The starting design is a nanobody directed at the transcription factor Pcc1 from Agaricomycotina. Every complex described here is a computed structure, and every effect on binding is judged from those models rather than measured.

The target, possibly one domain of the protein: MSEPDAQWHRIVVRIPFASHKHATIAKQTIEVDAELQPQAVKRQLDVDDDTLIGSFETLTVRLARLAVNSFLENIDLVARTLAEFGDDAERGSDKEPAASIPAASR

The starting nanobody: DVQLVESGGGLVQAGGSLRLSCAASGFTFNTLLMYWGRQAPGKGREWVSGIFVAADYTAYASSVKGRFTISRDNAKNTLYLQMNNLKPEDTALYYCARLEKYPGRPPKYYWGQGTQVTVSS

In silico complex, binder last:
Amino acid sequence: MSEPDAQWHRIVVRIPFASHKHATIAKQTIEVDAELQPQAVKRQLDVDDDTLIGSFETLTVRLARLAVNSFLENIDLVARTLAEFGDDAERGSDKEPAASIPAASR
Amino acid sequence: DVQLVESGGGLVQAGGSLRLSCAASGFTFNTLLMYWGRQAPGKGREWVSGIFVAADYTAYASSVKGRFTISRDNAKNTLYLQMNNLKPEDTALYYCARLEKYPGRPPKYYWGQGTQVTVSS
Repeated sequence: MSEPDAQWHRIVVRIPFASHKHATIAKQTIEVDAELQPQAVKRQLDVDDDTLIGSFETLTVRLARLAVNSFLENIDLVARTLAEFGDDAERGSDKEPAASIPAASR
Repeated sequence: DVQLVESGGGLVQAGGSLRLSCAASGFTFNTLLMYWGRQAPGKGREWVSGIFVAADYTAYASSVKGRFTISRDNAKNTLYLQMNNLKPEDTALYYCARLEKYPGRPPKYYWGQGTQVTVSS
């Protein structure tokens, strides 16, 4: 149960994707990952046009960094995989050939 | 952890068909992605087809669209790749991979050792 007090730290992260479809796939994929500390970290994922929006409310700054870092790690893996599958407009990740798995970067 | 074992590879004439299987064993929790990749002699790895599980989204490399079909059997924990109208260019070691997310861990890829597909002209 979260407190609505001013003690909560808020962070919004916006991640552009090549398409609305890719942003939606990324949102749906990451949503299955449950929050480890749901009483101290609240996460909301939304898609606006081609952008995935991660909104975080946390009890401490350290928790915010951990939540955002975990989110970015998940996004990086999903985004690289989507770029490998895209054939036209998603800017295929030519920098990461078939070995994007377990590649760490784009 | 999960272990992946591919099977169904072999030698086939151009125009022929093969069906690859990838059996998963061990413990899975949240599977984010299942996919097939391949590596031809002297070339890097390339992806072939994958399933984003939660989105129920299936994608194919342009070189195999219309010829290959990815599917899965959740009861057998097995991923399949039906390959039709095979070409010599499809000759490669085919491997499956799964992106698994366990509680309290970052997501991680797990790999099979691969099964060889050789297409003669």

Residues are numbered sequentially along each chain, without an antibody scheme. The nanobody sits mainly across two helical stretches of the target. Its CDR1 residues Leu32 and Leu33 meet target Thr29 and Thr81, while CDR2 and framework Trp47 cover a largely nonpolar patch around target Ile25, Leu82 and Phe85. CDR3 lies over target Asn74 and Leu77 and forms a salt bridge to target Asp33. Binder Tyr109 and Trp111 reach the target's tail around Ile101.

Binder Tyr109 rests against target Leu77 and Ile101. Would you expect Tyr109Glu to favour or disfavour binding?

Result: It is predicted to do neither, so the starting design remains the incumbent, the best design so far. The pose shifts and the glutamate only grazes target Pro102, suggesting that the ring's contacts are dispensable in this design.

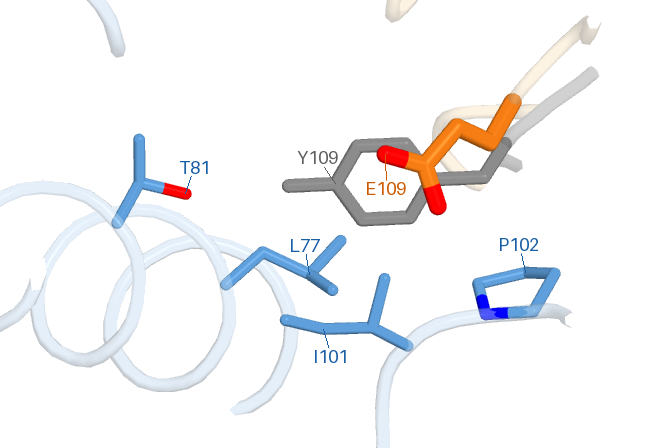
Tyr109Glu, with the old side chain in gray, the new one in orange, and target Leu77, Thr81, Ile101 and Pro102 in blue. Each close-up shows one of several predicted models, with close polar atoms joined by dashes; the discussion ignores those that don't recur across predictions.

Binder Leu32 touches target Thr29, and binder Leu99 touches target Leu77. What do Leu32Trp and Leu99Ile together do to affinity?

Result: They raise predicted affinity, and this variant becomes the incumbent. In a shifted pose, Trp32 spreads over target Thr29, Ile30, Asp33, Asn74, Leu77 and Val78 and hydrogen-bonds to Asp33, while Ile99 stays on Leu77. The broad indole plausibly spans the helices as leucine cannot, though the two mutations' effects are not separated.

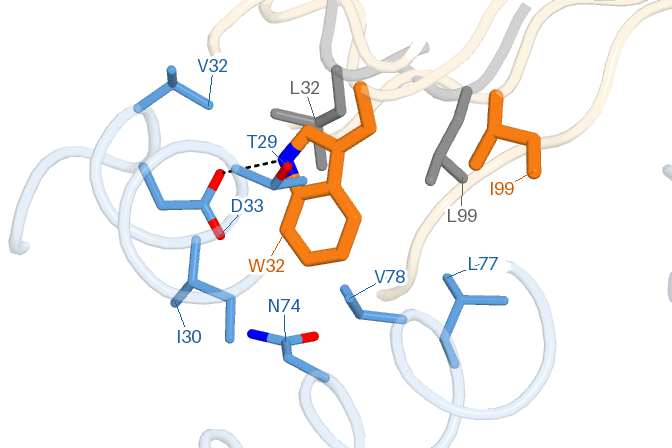
Leu32Trp and Leu99Ile beside target Thr29, Ile30, Asp33, Asn74, Leu77 and Val78.

Binder Leu33 lies against target Thr81. What is your verdict on Leu33Ile: tighter, looser or the same?

Result: Far looser in the prediction, and the incumbent stays. The variant cannot be placed reliably on the target. Isoleucine branches closer to the backbone, but no contacts are available to explain so large an effect.

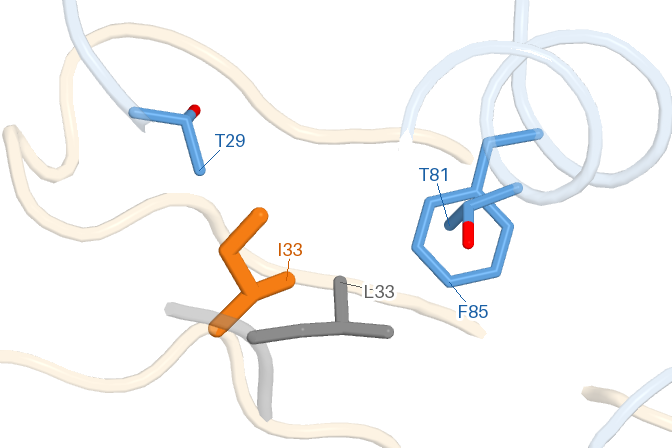
Leu33Ile laid onto the incumbent's pose, near target Thr29, Thr81 and Phe85.

In the incumbent, CDR3 residue Pro107 touches target Leu77. Is the Pro107Tyr variant a tighter or a looser binder?

Result: It is modelled as much looser and is dropped. No dependable pose emerges. Losing proline's rigid ring may unsettle the loop in this particular sequence, but that is conjecture.

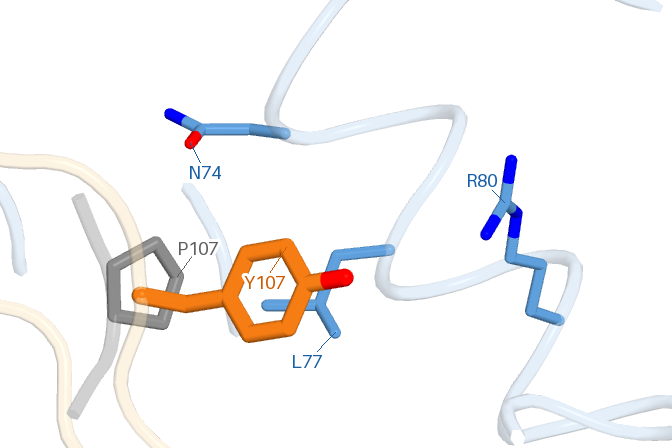
Pro107Tyr with target Asn74, Leu77 and Arg80.

Binder Trp32 bridges the helices and bonds to target Asp33, whereas binder Lys108 has no lasting target contact. Do Trp32Leu and Lys108Leu favour binding or disfavour it?

Result: They disfavour predicted binding, so the incumbent stands. The pose moves, Leu32 reaches only target Thr29, and Leu108 finds no regular partner. With Ile99 still present, this supports a role for the tryptophan, although the mutation at 108 could contribute.

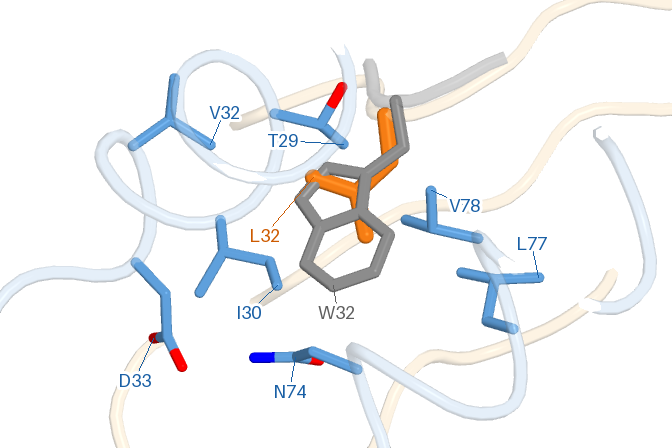
Trp32Leu among target Thr29, Ile30, Asp33, Asn74, Leu77 and Val78.

Binder Ala54 brushes target Gln28, Thr29 and Val32, and binder Gly104 just reaches target Leu36. Would Ala54Leu with Gly104Met help or hinder binding?

Result: The pair is predicted to hinder it greatly and is discarded. The model finds no convincing placement. Either site may lack room for a larger side chain, or the loop may need glycine's flexibility.

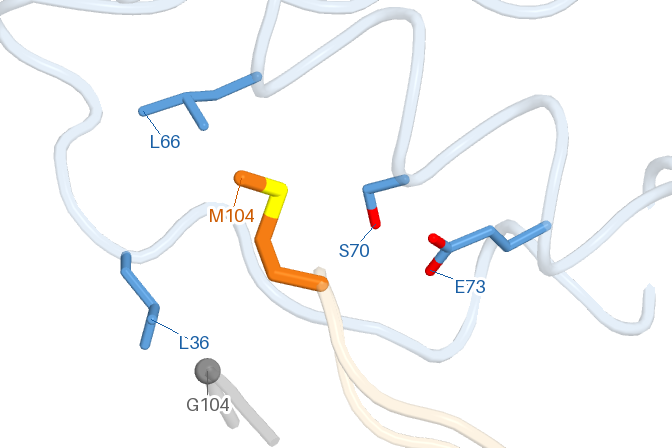
Gly104Met laid onto the incumbent's pose, with target Leu36, Leu66, Ser70 and Glu73.

Binder Leu33 touches target Thr81, binder Pro107 touches target Leu77, and binder Asp56 has no consistent target partner. What do Leu33Ile, Asp56Gly and Pro107Tyr together do to affinity?

Result: They raise computed affinity greatly, giving a new incumbent. Ile33 and Tyr107 keep their predecessors' partners, and Gly56 has none, but the pose changes. Binder Trp32 gains a hydrogen bond to the backbone of target Thr29 while leaving Val78, and binder Tyr57 now reaches target Leu82 and Phe85. Two of these mutations fare very badly alone, so their effects depend on context. Glycine may let CDR2 settle differently, although Asp56Gly is not tested by itself.

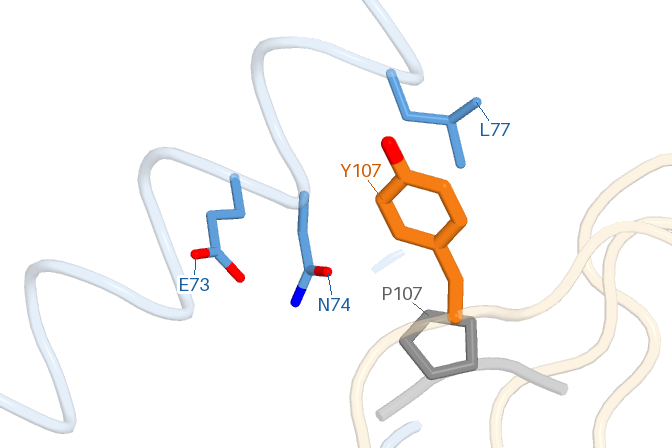
Pro107Tyr beside target Glu73, Asn74 and Leu77.

Binder Gly104 skims target Leu36, and binder Tyr107 leans on target Leu77. Relative to the incumbent, is a variant with Gly104Asp and Tyr107Ile tighter or looser?

Result: Far looser, by prediction, and it is set aside. Both new residues keep those partners, yet the nanobody shifts. Its Trp32 loses the bond to target Thr29 and its contact with Leu77, and its Phe52 leaves target Phe85. Changes in CDR3 thus seem able to disturb the other loops.

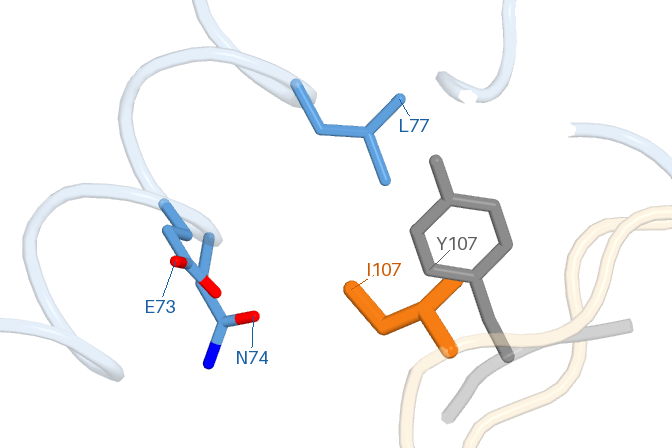
Tyr107Ile with target Glu73, Asn74 and Leu77.

Binder Pro106 makes no persistent contact with the target. Does Pro106Arg favour binding or disfavour it?

Result: It strongly disfavours modelled binding and is not kept. The arginine finds no stable partner, and the pose shifts, adding contacts between binder Trp32 and target Asp33 and Val78. Those gains do not explain the loss; proline may be holding CDR3 in shape.

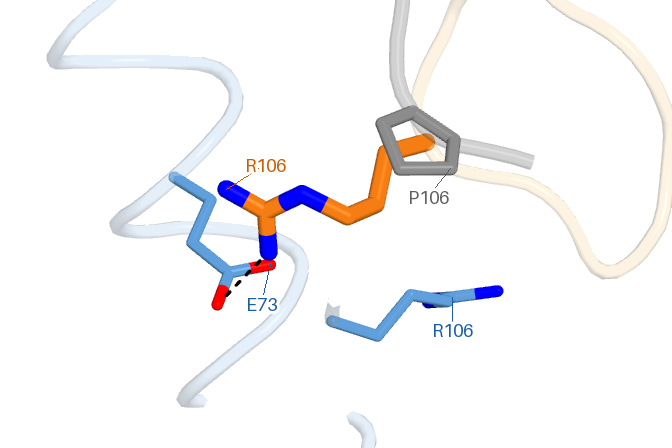
The binder's Pro106Arg, with target Glu73 and the target's own Arg106.

Binder Tyr57 covers target Lys21, Ile25, Leu82 and Phe85. Would you expect Tyr57Leu to favour or disfavour binding?

Result: It is predicted to disfavour binding heavily, so tyrosine stays. Leucine retains only target Ile25. Although nonpolar, it apparently lacks the ring's reach across this patch.

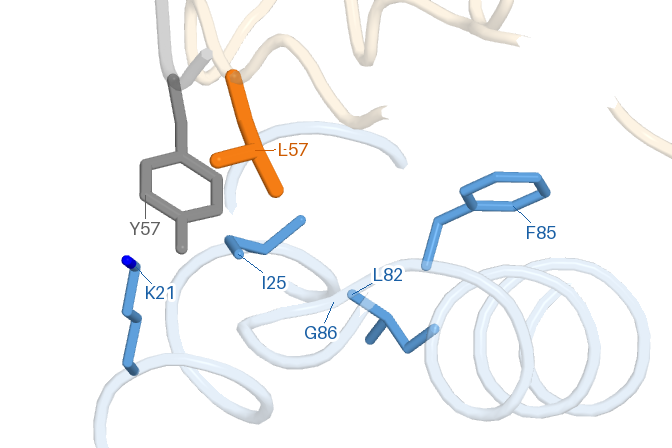
Tyr57Leu against target Lys21, Ile25, Leu82 and Phe85.

Binder Phe52 nestles among target Ile25, Val78, Thr81, Leu82 and Phe85, while binder Lys101 makes the salt bridge to target Asp33. What do Phe52Gln and Lys101Asn do to affinity?

Result: They lower expected affinity sharply, leaving the incumbent in place. No trustworthy pose remains. Putting an amide in the nonpolar patch and removing a charge pair could each be costly, and this variant cannot tell them apart.

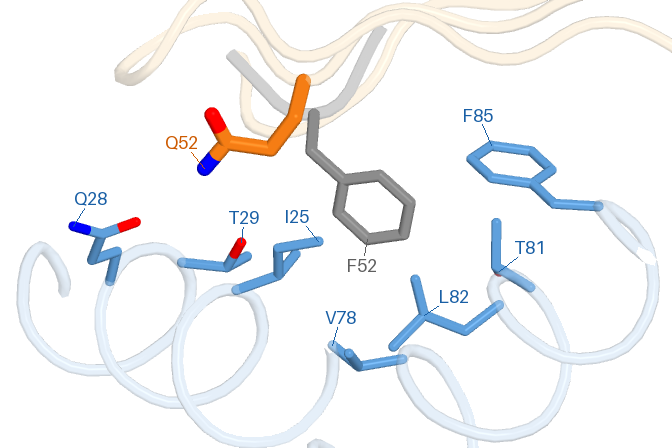
Phe52Gln laid onto the incumbent's pose, among target Ile25, Val78, Thr81, Leu82 and Phe85.

Binder Ala54 lightly meets target Gln28, Thr29 and Val32, and binder Tyr57 stretches from target Lys21 to Phe85. Your verdict on Ala54Gly with Tyr57Pro: tighter, looser or the same?

Result: Much looser in the model, and neither mutation is retained. The placement becomes uncertain. Proline removes the aromatic surface and restricts the backbone, while glycine frees it nearby, so CDR2 may lose its shape.

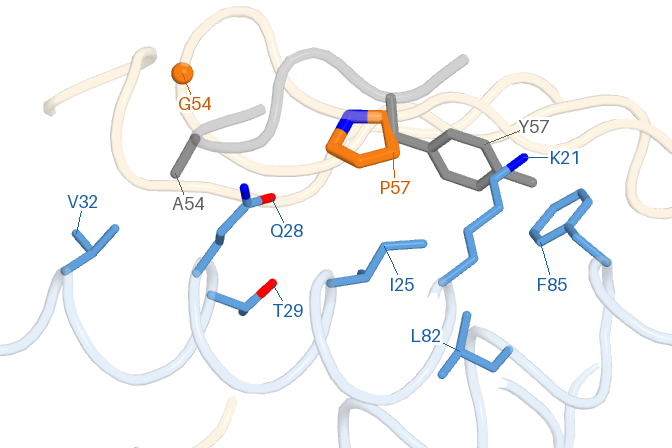
Tyr57Pro and Ala54Gly with target Lys21, Ile25, Gln28, Thr29, Val32, Leu82 and Phe85.

Binder Tyr35 has no regular target contact, and binder Pro103 rests on target Leu36. Is a variant with Tyr35His and Pro103Asn tighter or looser than the incumbent?

Result: It is predicted to be far looser and is dropped. Without a reliable pose the cause is unclear; tyrosine might support the binding loops, or proline might present CDR3 to target Leu36.

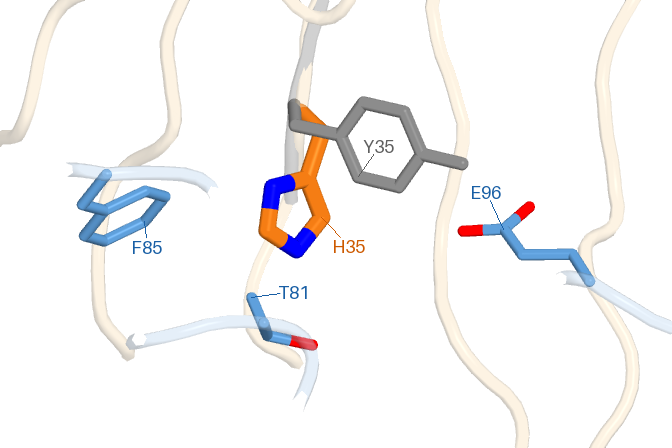
Tyr35His laid onto the incumbent's pose, with target Thr81, Phe85 and Glu96.

Binder Tyr107 lies on target Leu77. Does Tyr107Arg favour binding or disfavour it?

Result: It greatly disfavours computed binding, and the incumbent holds. Arginine keeps target Leu77 and hydrogen-bonds to target Asn74, and binder Trp47 gains target Thr81. In the shifted pose, however, binder Trp32 loses its bond to target Thr29, binder Tyr57 leaves target Phe85, and binder Trp111 leaves target Pro102. The new hydrogen bond seems a poor trade for these losses.

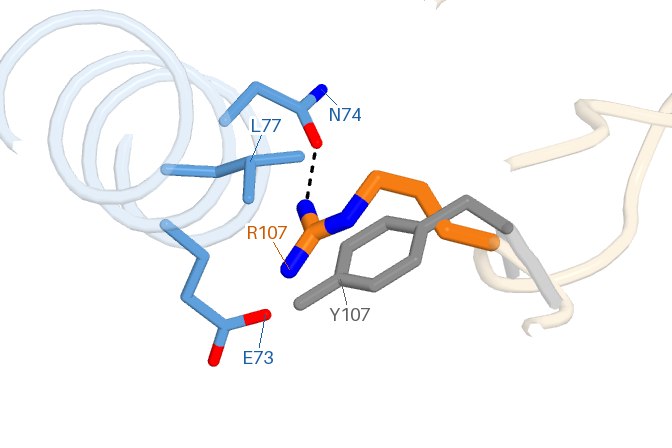
Tyr107Arg, with the old binder laid onto the new pose, near target Glu73, Asn74 and Leu77.

Binder Met34, in CDR1, has no sustained contact with the target. What does Met34Glu do to affinity?

Result: It raises predicted affinity, and the variant becomes the incumbent. Glutamate also lacks a target partner, and binder Trp111 loses target Pro102, so the contacts do not explain the gain. This position usually faces into a nanobody's core, where a charge would merit a check on folding.

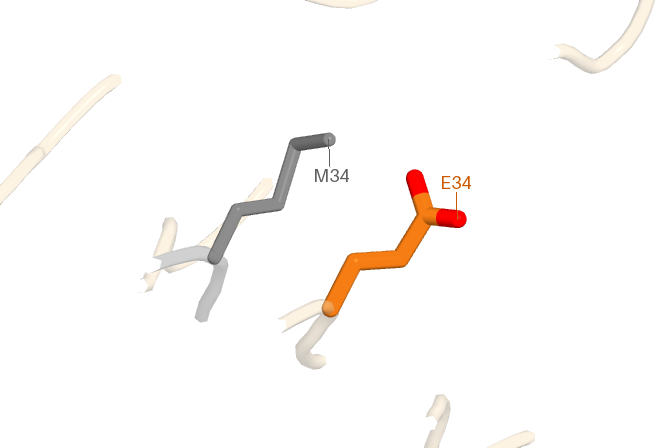
Met34Glu, with no target residue close enough to be drawn.

Binder Phe52 now meets target Thr29 as well as the nonpolar patch, binder Ala54 grazes target Gln28, Thr29 and Val32, and binder Tyr109 lies along target Ile101, Pro102 and Ala103. Do Phe52Tyr, Ala54Val and Tyr109Trp give tighter, looser or the same binding?

Result: Far looser, according to the prediction, and none is carried forward. The variant has no well-defined pose. All three side chains grow, so crowding is plausible, but no single one can be blamed.

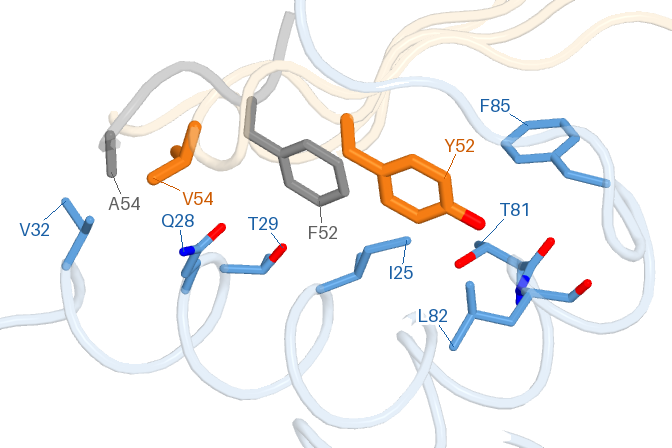
Phe52Tyr and Ala54Val beside target Ile25, Gln28, Thr29, Val32, Thr81, Leu82 and Phe85.

Binder Ile33 touches target Leu77 and Thr81. Relative to the incumbent, is the Ile33Phe variant tighter or looser?

Result: It is modelled as much looser, and isoleucine stays. The ring meets target Thr81 and Phe85 as the pose moves. Binder Trp32 gains target Val78 but loses its bond to Thr29, and binder Phe52 leaves target Thr29 and Val78. The extra bulk probably displaces its neighbours.

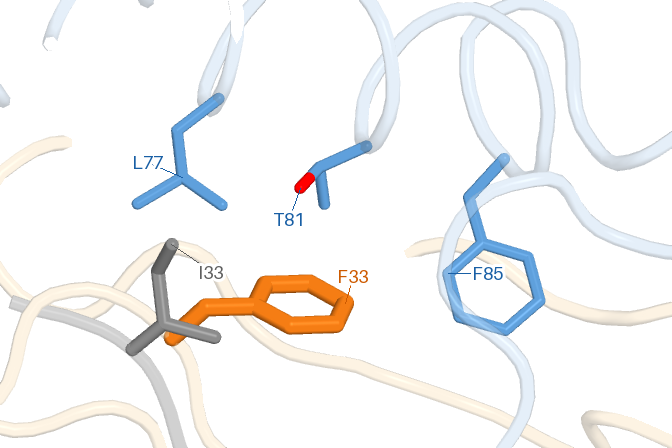
Ile33Phe with target Leu77, Thr81 and Phe85.

The best design overall carries Leu32Trp, Leu33Ile, Met34Glu, Asp56Gly, Leu99Ile and Pro107Tyr. It is predicted to bind far better than the start, with a confidently modelled interface.

Its sequence: DVQLVESGGGLVQAGGSLRLSCAASGFTFNTWIEYWGRQAPGKGREWVSGIFVAAGYTAYASSVKGRFTISRDNAKNTLYLQMNNLKPEDTALYYCARIEKYPGRPYKYYWGQGTQVTVSS

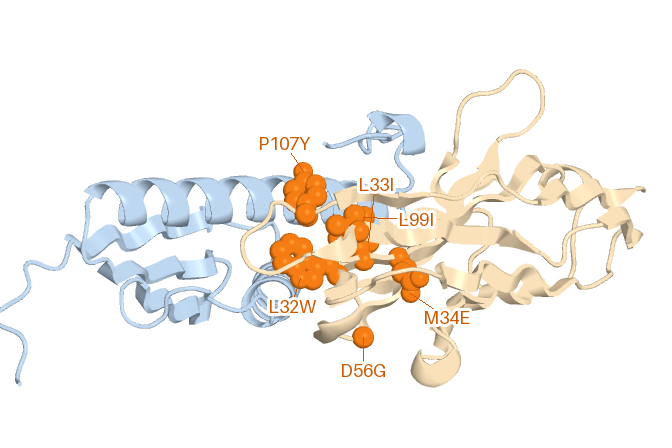
The final complex, with the target in pale blue, the binder in pale orange and the side chains that differ from the start as orange spheres.

Against this target, the predictions favour broad aromatic side chains across the two helices. Binder Trp32 spans target Thr29, Ile30, Asn74 and Leu77 and bonds to the Thr29 backbone, while binder Phe52 and Tyr57 cover target Ile25, Leu82 and Phe85, with framework Trp47 alongside. Around target Leu77, the favoured set is binder Ile33, Ile99 and Tyr107, the last also hydrogen-bonding to target Arg80. Ile33 and Tyr107 are favoured as a group with binder Gly56, though neither helps when introduced alone. Binder Lys101 supplies a positive partner for target Asp33, and binder Glu34 is favoured for unexplained reasons.

The predictions argue against leucine at binder position 57, a bulky ring at 33, and arginine at 106 or 107. Variants that alter binder Phe52, Ala54, Lys101, Pro103 or Gly104 also fare badly, though only in combinations that leave the cause open. Above all, the models favour keeping Trp32, Phe52 and Tyr57 seated together over adding a contact that dislodges them.